Designing a minibinder against a Thalassospira GNAT family acetyltransferase

The target is a GNAT family acetyltransferase from Thalassospira.

Target sequence: MTTTPQTNQTPAPAANPKSAPRTATLEDIPALTQLWQDTGLYRPYNPPAWDVRFAIEATDATLFVWEDNSNNIIGSVMAGHDGHRGWVYYLAVAPSVQKSGLGRKLMDIGEGWLRDQGVWRMQLMVRSENSRTQDFYRHLGYRALDVTVMQKDIDTPPIERPEL

Starting binder sequence: MTKEERAALLIKQGFERLVEIIERILERVKNNPGATGDEKAFALDVITTQIKKFLRYAERLINS

The predicted pose of the binder on its target:
Amino acid sequence: MTTTPQTNQTPAPAANPKSAPRTATLEDIPALTQLWQDTGLYRPYNPPAWDVRFAIEATDATLFVWEDNSNNIIGSVMAGHDGHRGWVYYLAVAPSVQKSGLGRKLMDIGEGWLRDQGVWRMQLMVRSENSRTQDFYRHLGYRALDVTVMQKDIDTPPIERPEL
Amino acid sequence: MTKEERAALLIKQGFERLVEIIERILERVKNNPGATGDEKAFALDVITTQIKKFLRYAERLINS
């Protein structure tokens, strides 16, 4: 799941992104947790430590981080596949670098990684009411599909979810 | 097929796939004349990571 954060009321200090990303490590968990909280991607039933560890350890997934020149994590993208389709999760861009083109660069990196894995088609999910995020992906050449996603919780999540 | 025979087959298949992935990465770097030193370092980071993931996968299969 991905989102574009909104932070138009208190401009963050300028950040100078490095020229390339790197693969995440377990030491990145606190910074990624904060980034995902700041960008609306954090959920208590998806502990960041668990998801980061999976992406680092699985052969069919990866997690990239983008740092600024002070080594602060300002962007992330998780990519993976199941041998049939590619998927992207955790596309996040810190408020301080919104509109810098970093989201496009992160998607290019995730797509490139999937292409190197032999994936030729990838998909992602955006809530139907999130038109801003849909427009972002449409500008990148993604098209909406006319499908319905069906979801069922088949076991208890790793961290109990709040009651509705 | 025994567990050991299945593990050996999966490791062989995984190694062949690892080689294909690395070849694709190296080919993309070679075909990008504008690649910076940082972009090349990132490609090596990805390759190294993929190799480490394969080795952990193989170790788990052997020890299962």

All structures and effects described here are model predictions, and none has been tested in an experiment.

Problem. How does the starting binder respond to A7T/T48I, one edit in each of its two helices?

Solution. The modelled interface improves, and this variant becomes the working design. Neither position holds a steady contact with the target before or after. Elsewhere, binder R56 trades a hydrogen bond to the backbone of target I56 for contact with target E57. The contacts do not clearly explain the gain.

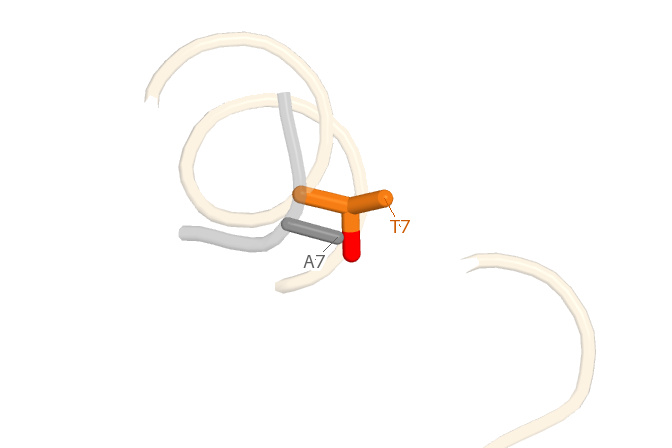
A7T, with no target residue near enough to draw; in close-ups the old side chain is gray, the new one orange and target residues blue. Here and below, any dashes link polar atoms that lie close in one sampled model; only those that persist from model to model count as bonds in the text.

Problem. What does R28Q/V46Y, in helices 1 and 2 respectively, do to the working design?

Solution. The pair is expected to help and is carried forward. V46 lay against target F64, whereas the larger Y46 reaches both F64 and W113 and hydrogen bonds to target D116. Tyrosine plausibly suits this spot because it offers a ring to the aromatic residues and a hydroxyl to the acid. Q28 gives up the salt bridge from R28 to D116, but binder R24 forms one instead, and binder R17 and I21 shift from target Q117 to D116. This round alone cannot divide the credit.

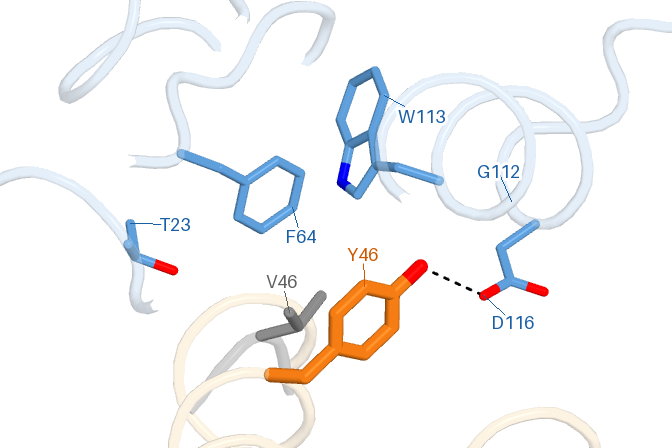
V46Y with target T23, F64, G112, W113 and D116.

Problem. How does R24A/D45N/Y57V, which touches both helices, compare with the working design?

Solution. It underperforms badly in silico and is discarded. The variant cannot be placed reliably on the target, so only the old contacts offer clues. R24 formed the salt bridge with target D116, D45 hydrogen bonded to the backbone and side chain of target T23, and Y57 rested on target T59. Alanine cannot pair with an acid, asparagine is a weaker acceptor than aspartate, and valine has little reach. Any of these could be responsible.

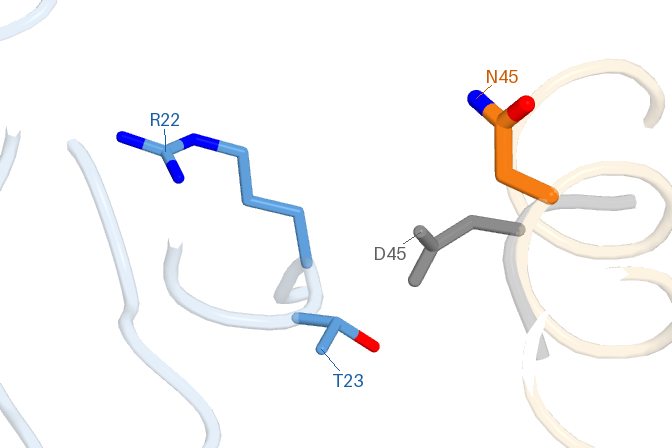
D45N laid onto the earlier design's pose, with target R22 and T23.

Problem. What follows from Y46V/Q50S, which shortens two side chains on helix 2?

Solution. The modelled interface deteriorates, and the working design stands. V46 keeps target F64 but loses W113 and the hydrogen bond to D116, while S50 no longer makes the bond from Q50 to target Q117. Binder R17 and I21 also lose contacts with D116. Each edit removes a polar link, so the cost cannot be pinned on either here.

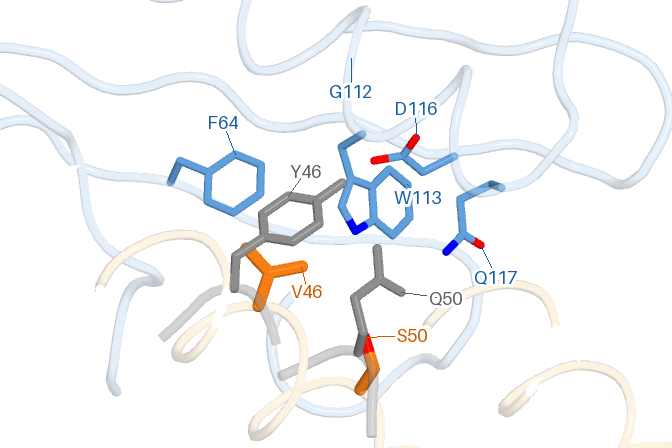
Y46V/Q50S with target F64, G112, W113, D116 and Q117.

Problem. What is the effect of R17I/K53L, replacing a basic residue in each helix with a hydrophobic one?

Solution. The edits are expected to hurt severely and are dropped. No dependable binding position emerges. R17 had hydrogen bonded to the backbone of target R115 and D116, and K53 to the backbone of target A55, I56, A58 and A61, where a helix runs into a loop. Lysine's ammonium group suits such a cluster of carbonyl oxygens. Neither new side chain can donate a hydrogen bond, a likely reason for the decline.

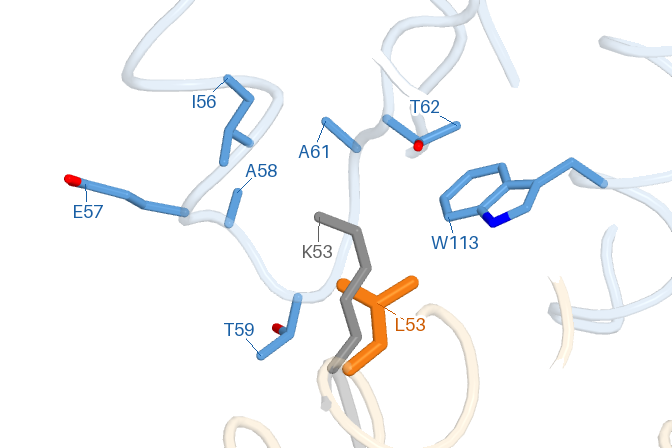
K53L laid onto the earlier design's pose, with target I56, E57, A58, T59, A61, T62 and W113.

Problem. How does the binder fare with D38S/Y46M, both on helix 2?

Solution. The modelled interface deteriorates sharply, so neither edit is kept. D38 lay against target K18 and S19 and bonded to both the backbone and side chain of S19, while S38 keeps only the side-chain bond. M46 touches target F64 but misses W113 and D116. Binder R17, I21 and R24 lose their links to D116 as well. Weakening two separate patches together may explain the size of the drop.

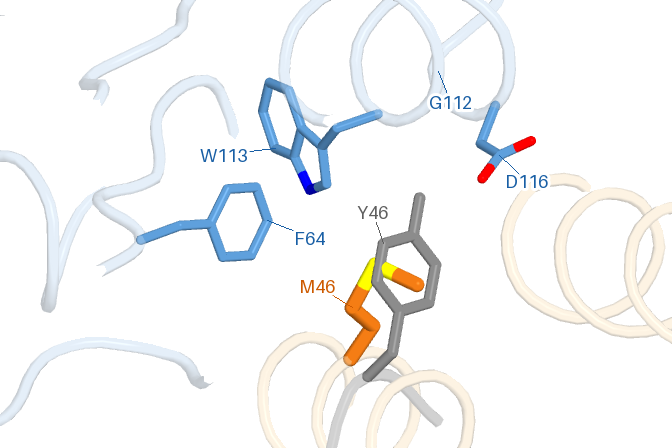
Y46M with target F64, G112, W113 and D116.

Problem. What happens when helix 1 receives L10K/R17K/E20R?

Solution. The variant performs about the same in silico, and the working design is unchanged. Positions 10 and 20 have no lasting target contact in either form. K17 only grazes target D116 and Q117, without the backbone hydrogen bonds of R17. Those bonds therefore seem dispensable, which points toward K53L as the larger problem in R17I/K53L.

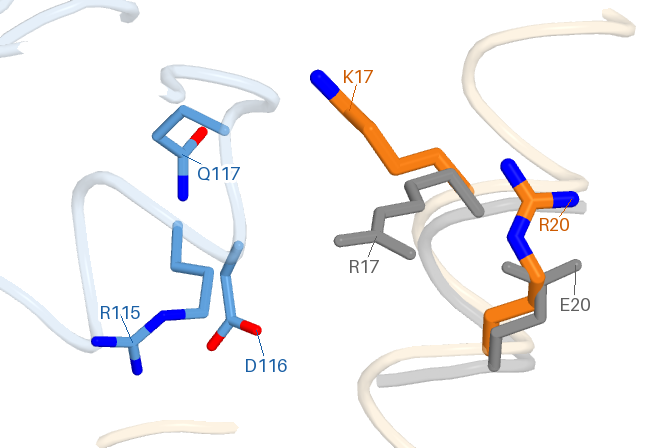
R17K/E20R with target R115, D116 and Q117.

Problem. What does the model make of R17H/D38K/K53I, spread over both helices?

Solution. The modelled interface deteriorates greatly, and the edits are set aside. The binder's placement becomes uncertain. H17 is shorter than the arginine that reached the backbone of target R115 and D116. K38 puts a positive charge where aspartate sat beside target K18 and bonded to S19. I53 cannot bond to the carbonyls around target A55 to A61. The last two look most costly, though neither is isolated.

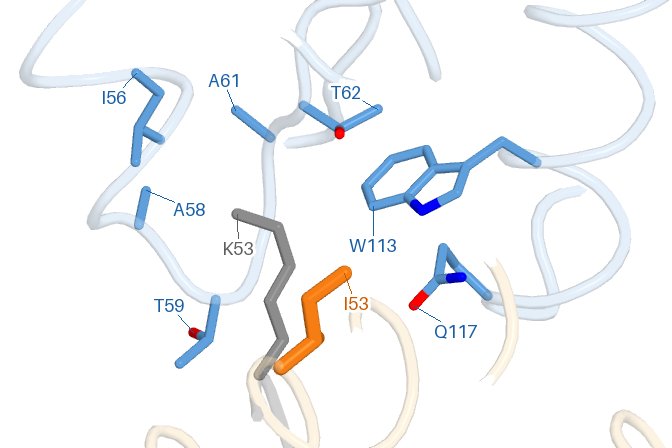
K53I laid onto the earlier design's pose, with target I56, A58, T59, A61, T62, W113 and Q117.

Problem. How does E27K/G34D/Y46V, with edits in helix 1, the connecting loop and helix 2, turn out?

Solution. It underperforms in silico and is not adopted. Positions 27 and 34 make no steady target contact before or after. V46 again retains only target F64, and helix 1 largely reverts to its earlier contacts, losing the salt bridge from R24 to target D116. Since only position 46 is in direct contact, this is good evidence for tyrosine there, although indirect effects of the other edits remain possible.

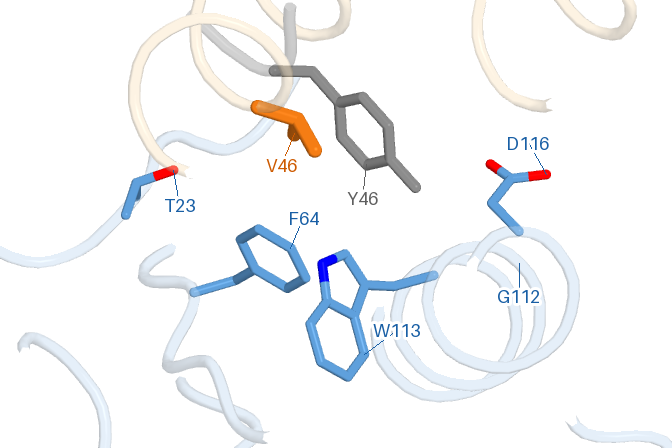
Y46V with target T23, F64, G112, W113 and D116.

Problem. What comes of E39D/D45T, which changes two acidic residues on helix 2?

Solution. The pair is expected to hurt a great deal and is rejected. The model finds no convincing arrangement for the complex. E39 had touched target S19, and D45 had bonded to the backbone and side chain of target T23. Aspartate shortens the reach at 39, while threonine removes the carboxylate at 45 and is less suited to a helix. The shared position with the earlier D45N casts suspicion on 45, without proving it responsible.

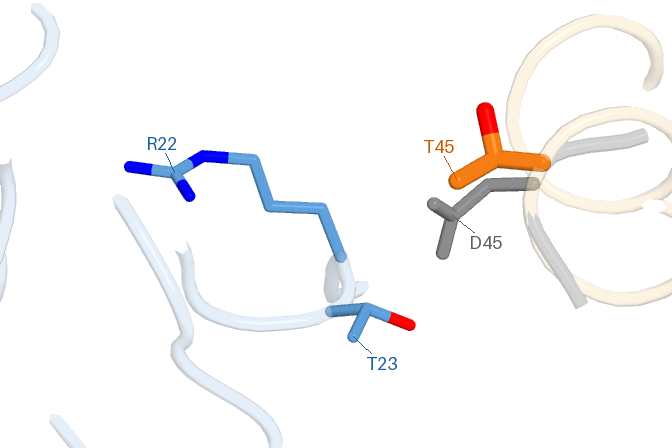
D45T laid onto the earlier design's pose, with target R22 and T23.

Problem. How does R17M/Y46A/Y57W, one edit in helix 1 and two in helix 2, perform?

Solution. It falls far behind in silico, leaving the working design in place. Its position on the target is unresolved. M17 cannot make arginine's bonds to the target backbone, and W57 is bulkier than the tyrosine that met target T59. A46 removes the ring and hydroxyl that engaged target F64, W113 and D116. That loss fits the other replacements of Y46, but all three edits may contribute.

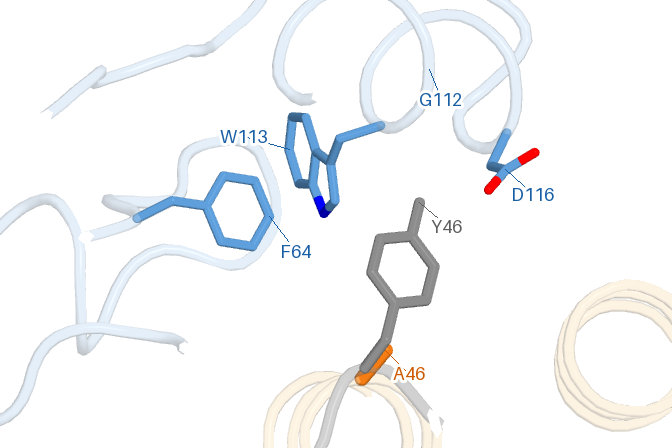
Y46A with target F64, G112, W113 and D116.

Problem. What results from R17K/R56M/R60N, which replaces an arginine in helix 1 and two late in helix 2?

Solution. The modelled interface holds roughly level, and the edits are not taken up. K17 keeps a hydrogen bond to the backbone of target D116. M56 loses the bonds from R56 to the backbone of target I56 and E57 but lies against target E57 and T59. N60 only brushes T59, to which R60 had bonded. These arginine bonds appear replaceable, perhaps because flexible methionine still covers the surface.

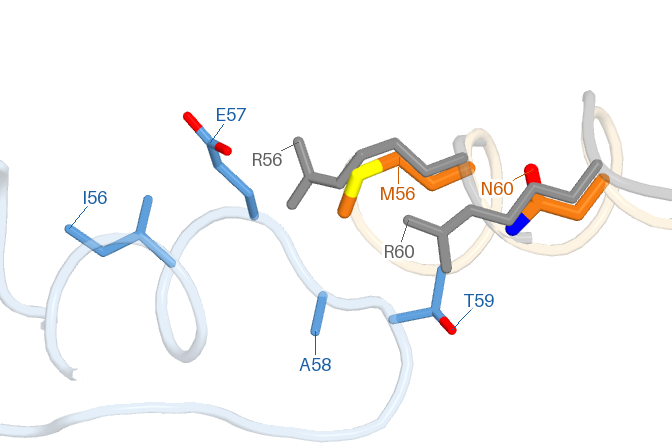
R56M/R60N with target I56, E57, A58 and T59.

Problem. What is the outcome of F42I/R56F on helix 2?

Solution. The modelled interface deteriorates steeply, and the variant is abandoned. No trustworthy docking is found. F42 had nestled among target A20, P21, R22, F64 and I109, bridging a loop, a strand and a helix. The smaller, branched isoleucine probably cannot fill that largely nonpolar space. F56 also removes the bonds to the backbone of target I56 and E57, and its rigid ring may add to the cost.

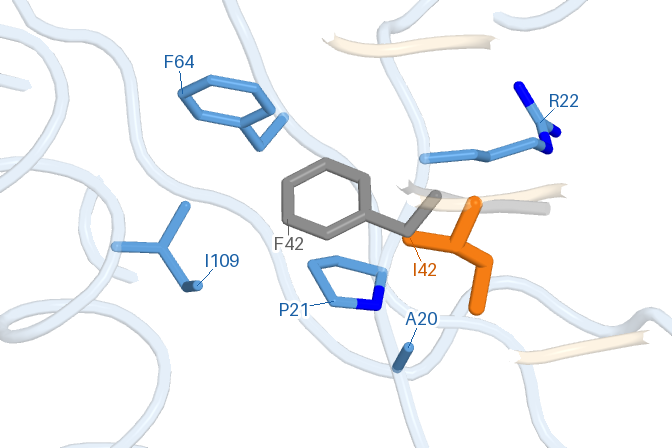
F42I laid onto the earlier design's pose, with target A20, P21, R22, F64 and I109.

Problem. Does R56Y/R60L, near the end of helix 2, change the prediction?

Solution. It is expected to hurt, so the working design stays. Y56 touches target T59 but loses target E57 and the backbone bonds, while L60 loses contact with T59. The tolerated R56M/R60N still reached E57, suggesting that a flexible chain suits position 56 better than a ring, though L60 may share the blame.

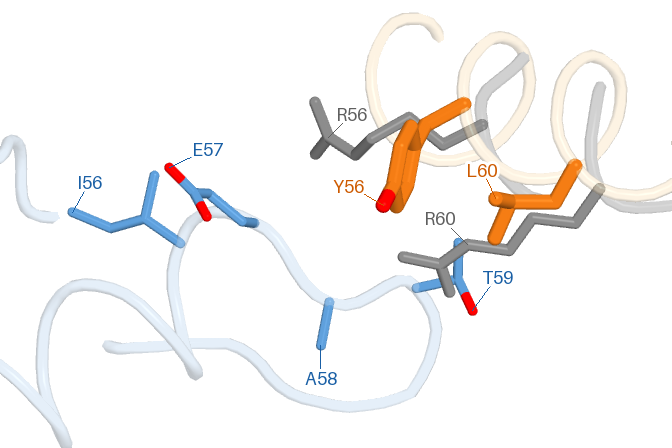
R56Y/R60L with target I56, E57, A58 and T59.

Problem. How does D38M/Q50K/Y57M, spaced along helix 2, measure up?

Solution. It underperforms by a wide margin in silico and is discarded. The complex has no well-defined arrangement. M38 cannot reproduce aspartate's bonds to target S19, K50 introduces a charge where glutamine bonded to target Q117, and M57 removes the ring that lay on target T59. The result fits a preference for D38, but does not isolate it.

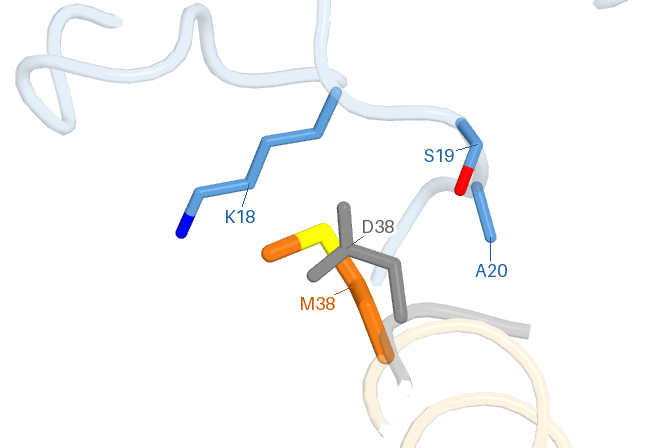
D38M laid onto the earlier design's pose, with target K18, S19 and A20.

Problem. What does R17K/Q50S/E59K, one edit in helix 1 and two in helix 2, do?

Solution. It outperforms in silico and becomes the working design. K17 only skims target D116 and Q117, S50 gives up the bond to Q117, and binder position 59 has no steady contact either way. Binder R56 gains contact with target T59, while K53, R56 and R60 each shed an interaction. These contacts do not explain the gain. They do suggest that Q50 is dispensable and that Y46V drove the decline of Y46V/Q50S.

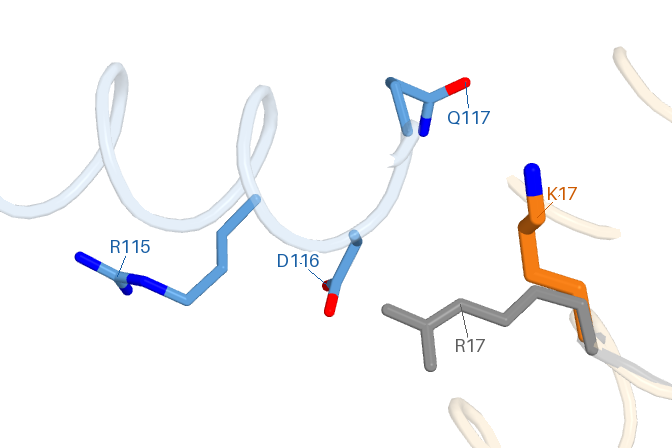
R17K with target R115, D116 and Q117.

Problem. How does the working design respond to K53M/R56E on helix 2?

Solution. The modelled interface deteriorates heavily, and both edits are dropped. M53 rests against target T59, W113 and Q117 but loses lysine's bonds to the backbone of target A55, I56, A58 and A61. As with leucine and isoleucine, a nonpolar chain seems a poor substitute. E56 retains only T59 and may be repelled by target E57. Farther away, binder D38 loses contacts with target S19, and F42 with target R22.

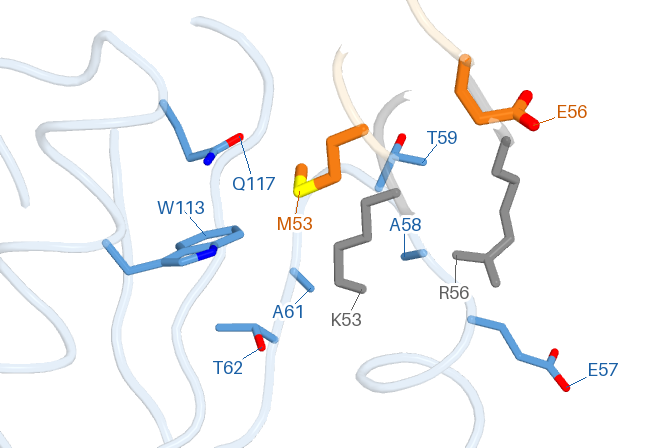
K53M/R56E with target E57, A58, T59, A61, T62, W113 and Q117.

Problem. What is the effect of R24F/Y57W, which places a different aromatic side chain in each helix?

Solution. The pair is expected to hurt badly and is not kept. F24 loses the salt bridge to target D116 and gains no steady contact. W57 still lies on target T59, although binder R56 no longer does. The missing salt bridge is the most visible explanation, but tryptophan's bulk cannot be ruled out.

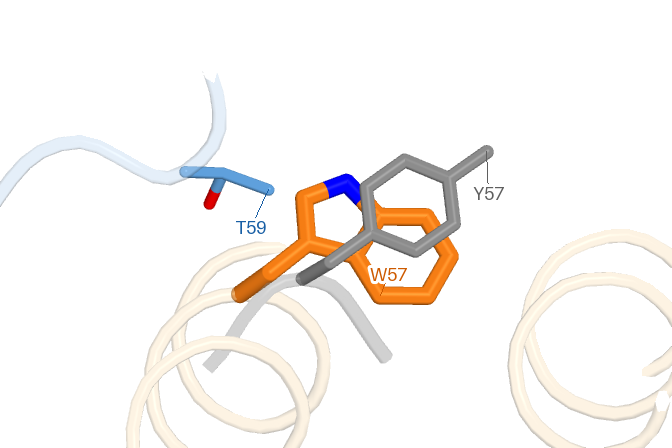
Y57W with target T59.

The best design overall carries A7T/R17K/R28Q/V46Y/T48I/Q50S/E59K. It far outperforms the starting binder in silico, and its interface is predicted with confidence.

Final binder sequence: MTKEERTALLIKQGFEKLVEIIERILEQVKNNPGATGDEKAFALDYIITSIKKFLRYAKRLINS

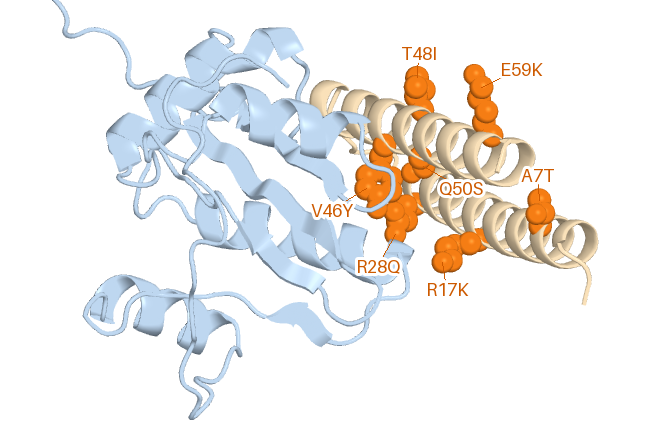
The whole final complex, with the target pale blue, the binder pale orange and side chains that differ from the start as orange spheres.

The predictions favor a binder whose second helix carries most of the interface. Two aromatic residues sit at its center: F42 among target A20, P21, R22, F64 and I109, and Y46 against target F64 and W113 with its hydroxyl on D116. Tyrosine at 46 is the best-supported choice. Polar anchors flank this pair, with D38 bonding to target S19, D45 to target T23, and K53 to the backbone carbonyls of target A55, I56, A58 and A61. The binder's loop adds T36 at S19, and helix 1 meets D116 through I21 and the positive charge of R24. At the far end, the models favor a flexible side chain at binder 56 and retain Y57 on target T59.

Binder positions 17 and 50 accept lysine and serine despite lost hydrogen bonds. The predictions disfavor shrinking F42 or Y46, replacing the carboxylates at 38 or 45, removing the charge at 24 or 53, and placing a ring or an acid at 56. Because every round combines edits, each of these preferences is an inference from the pattern of results.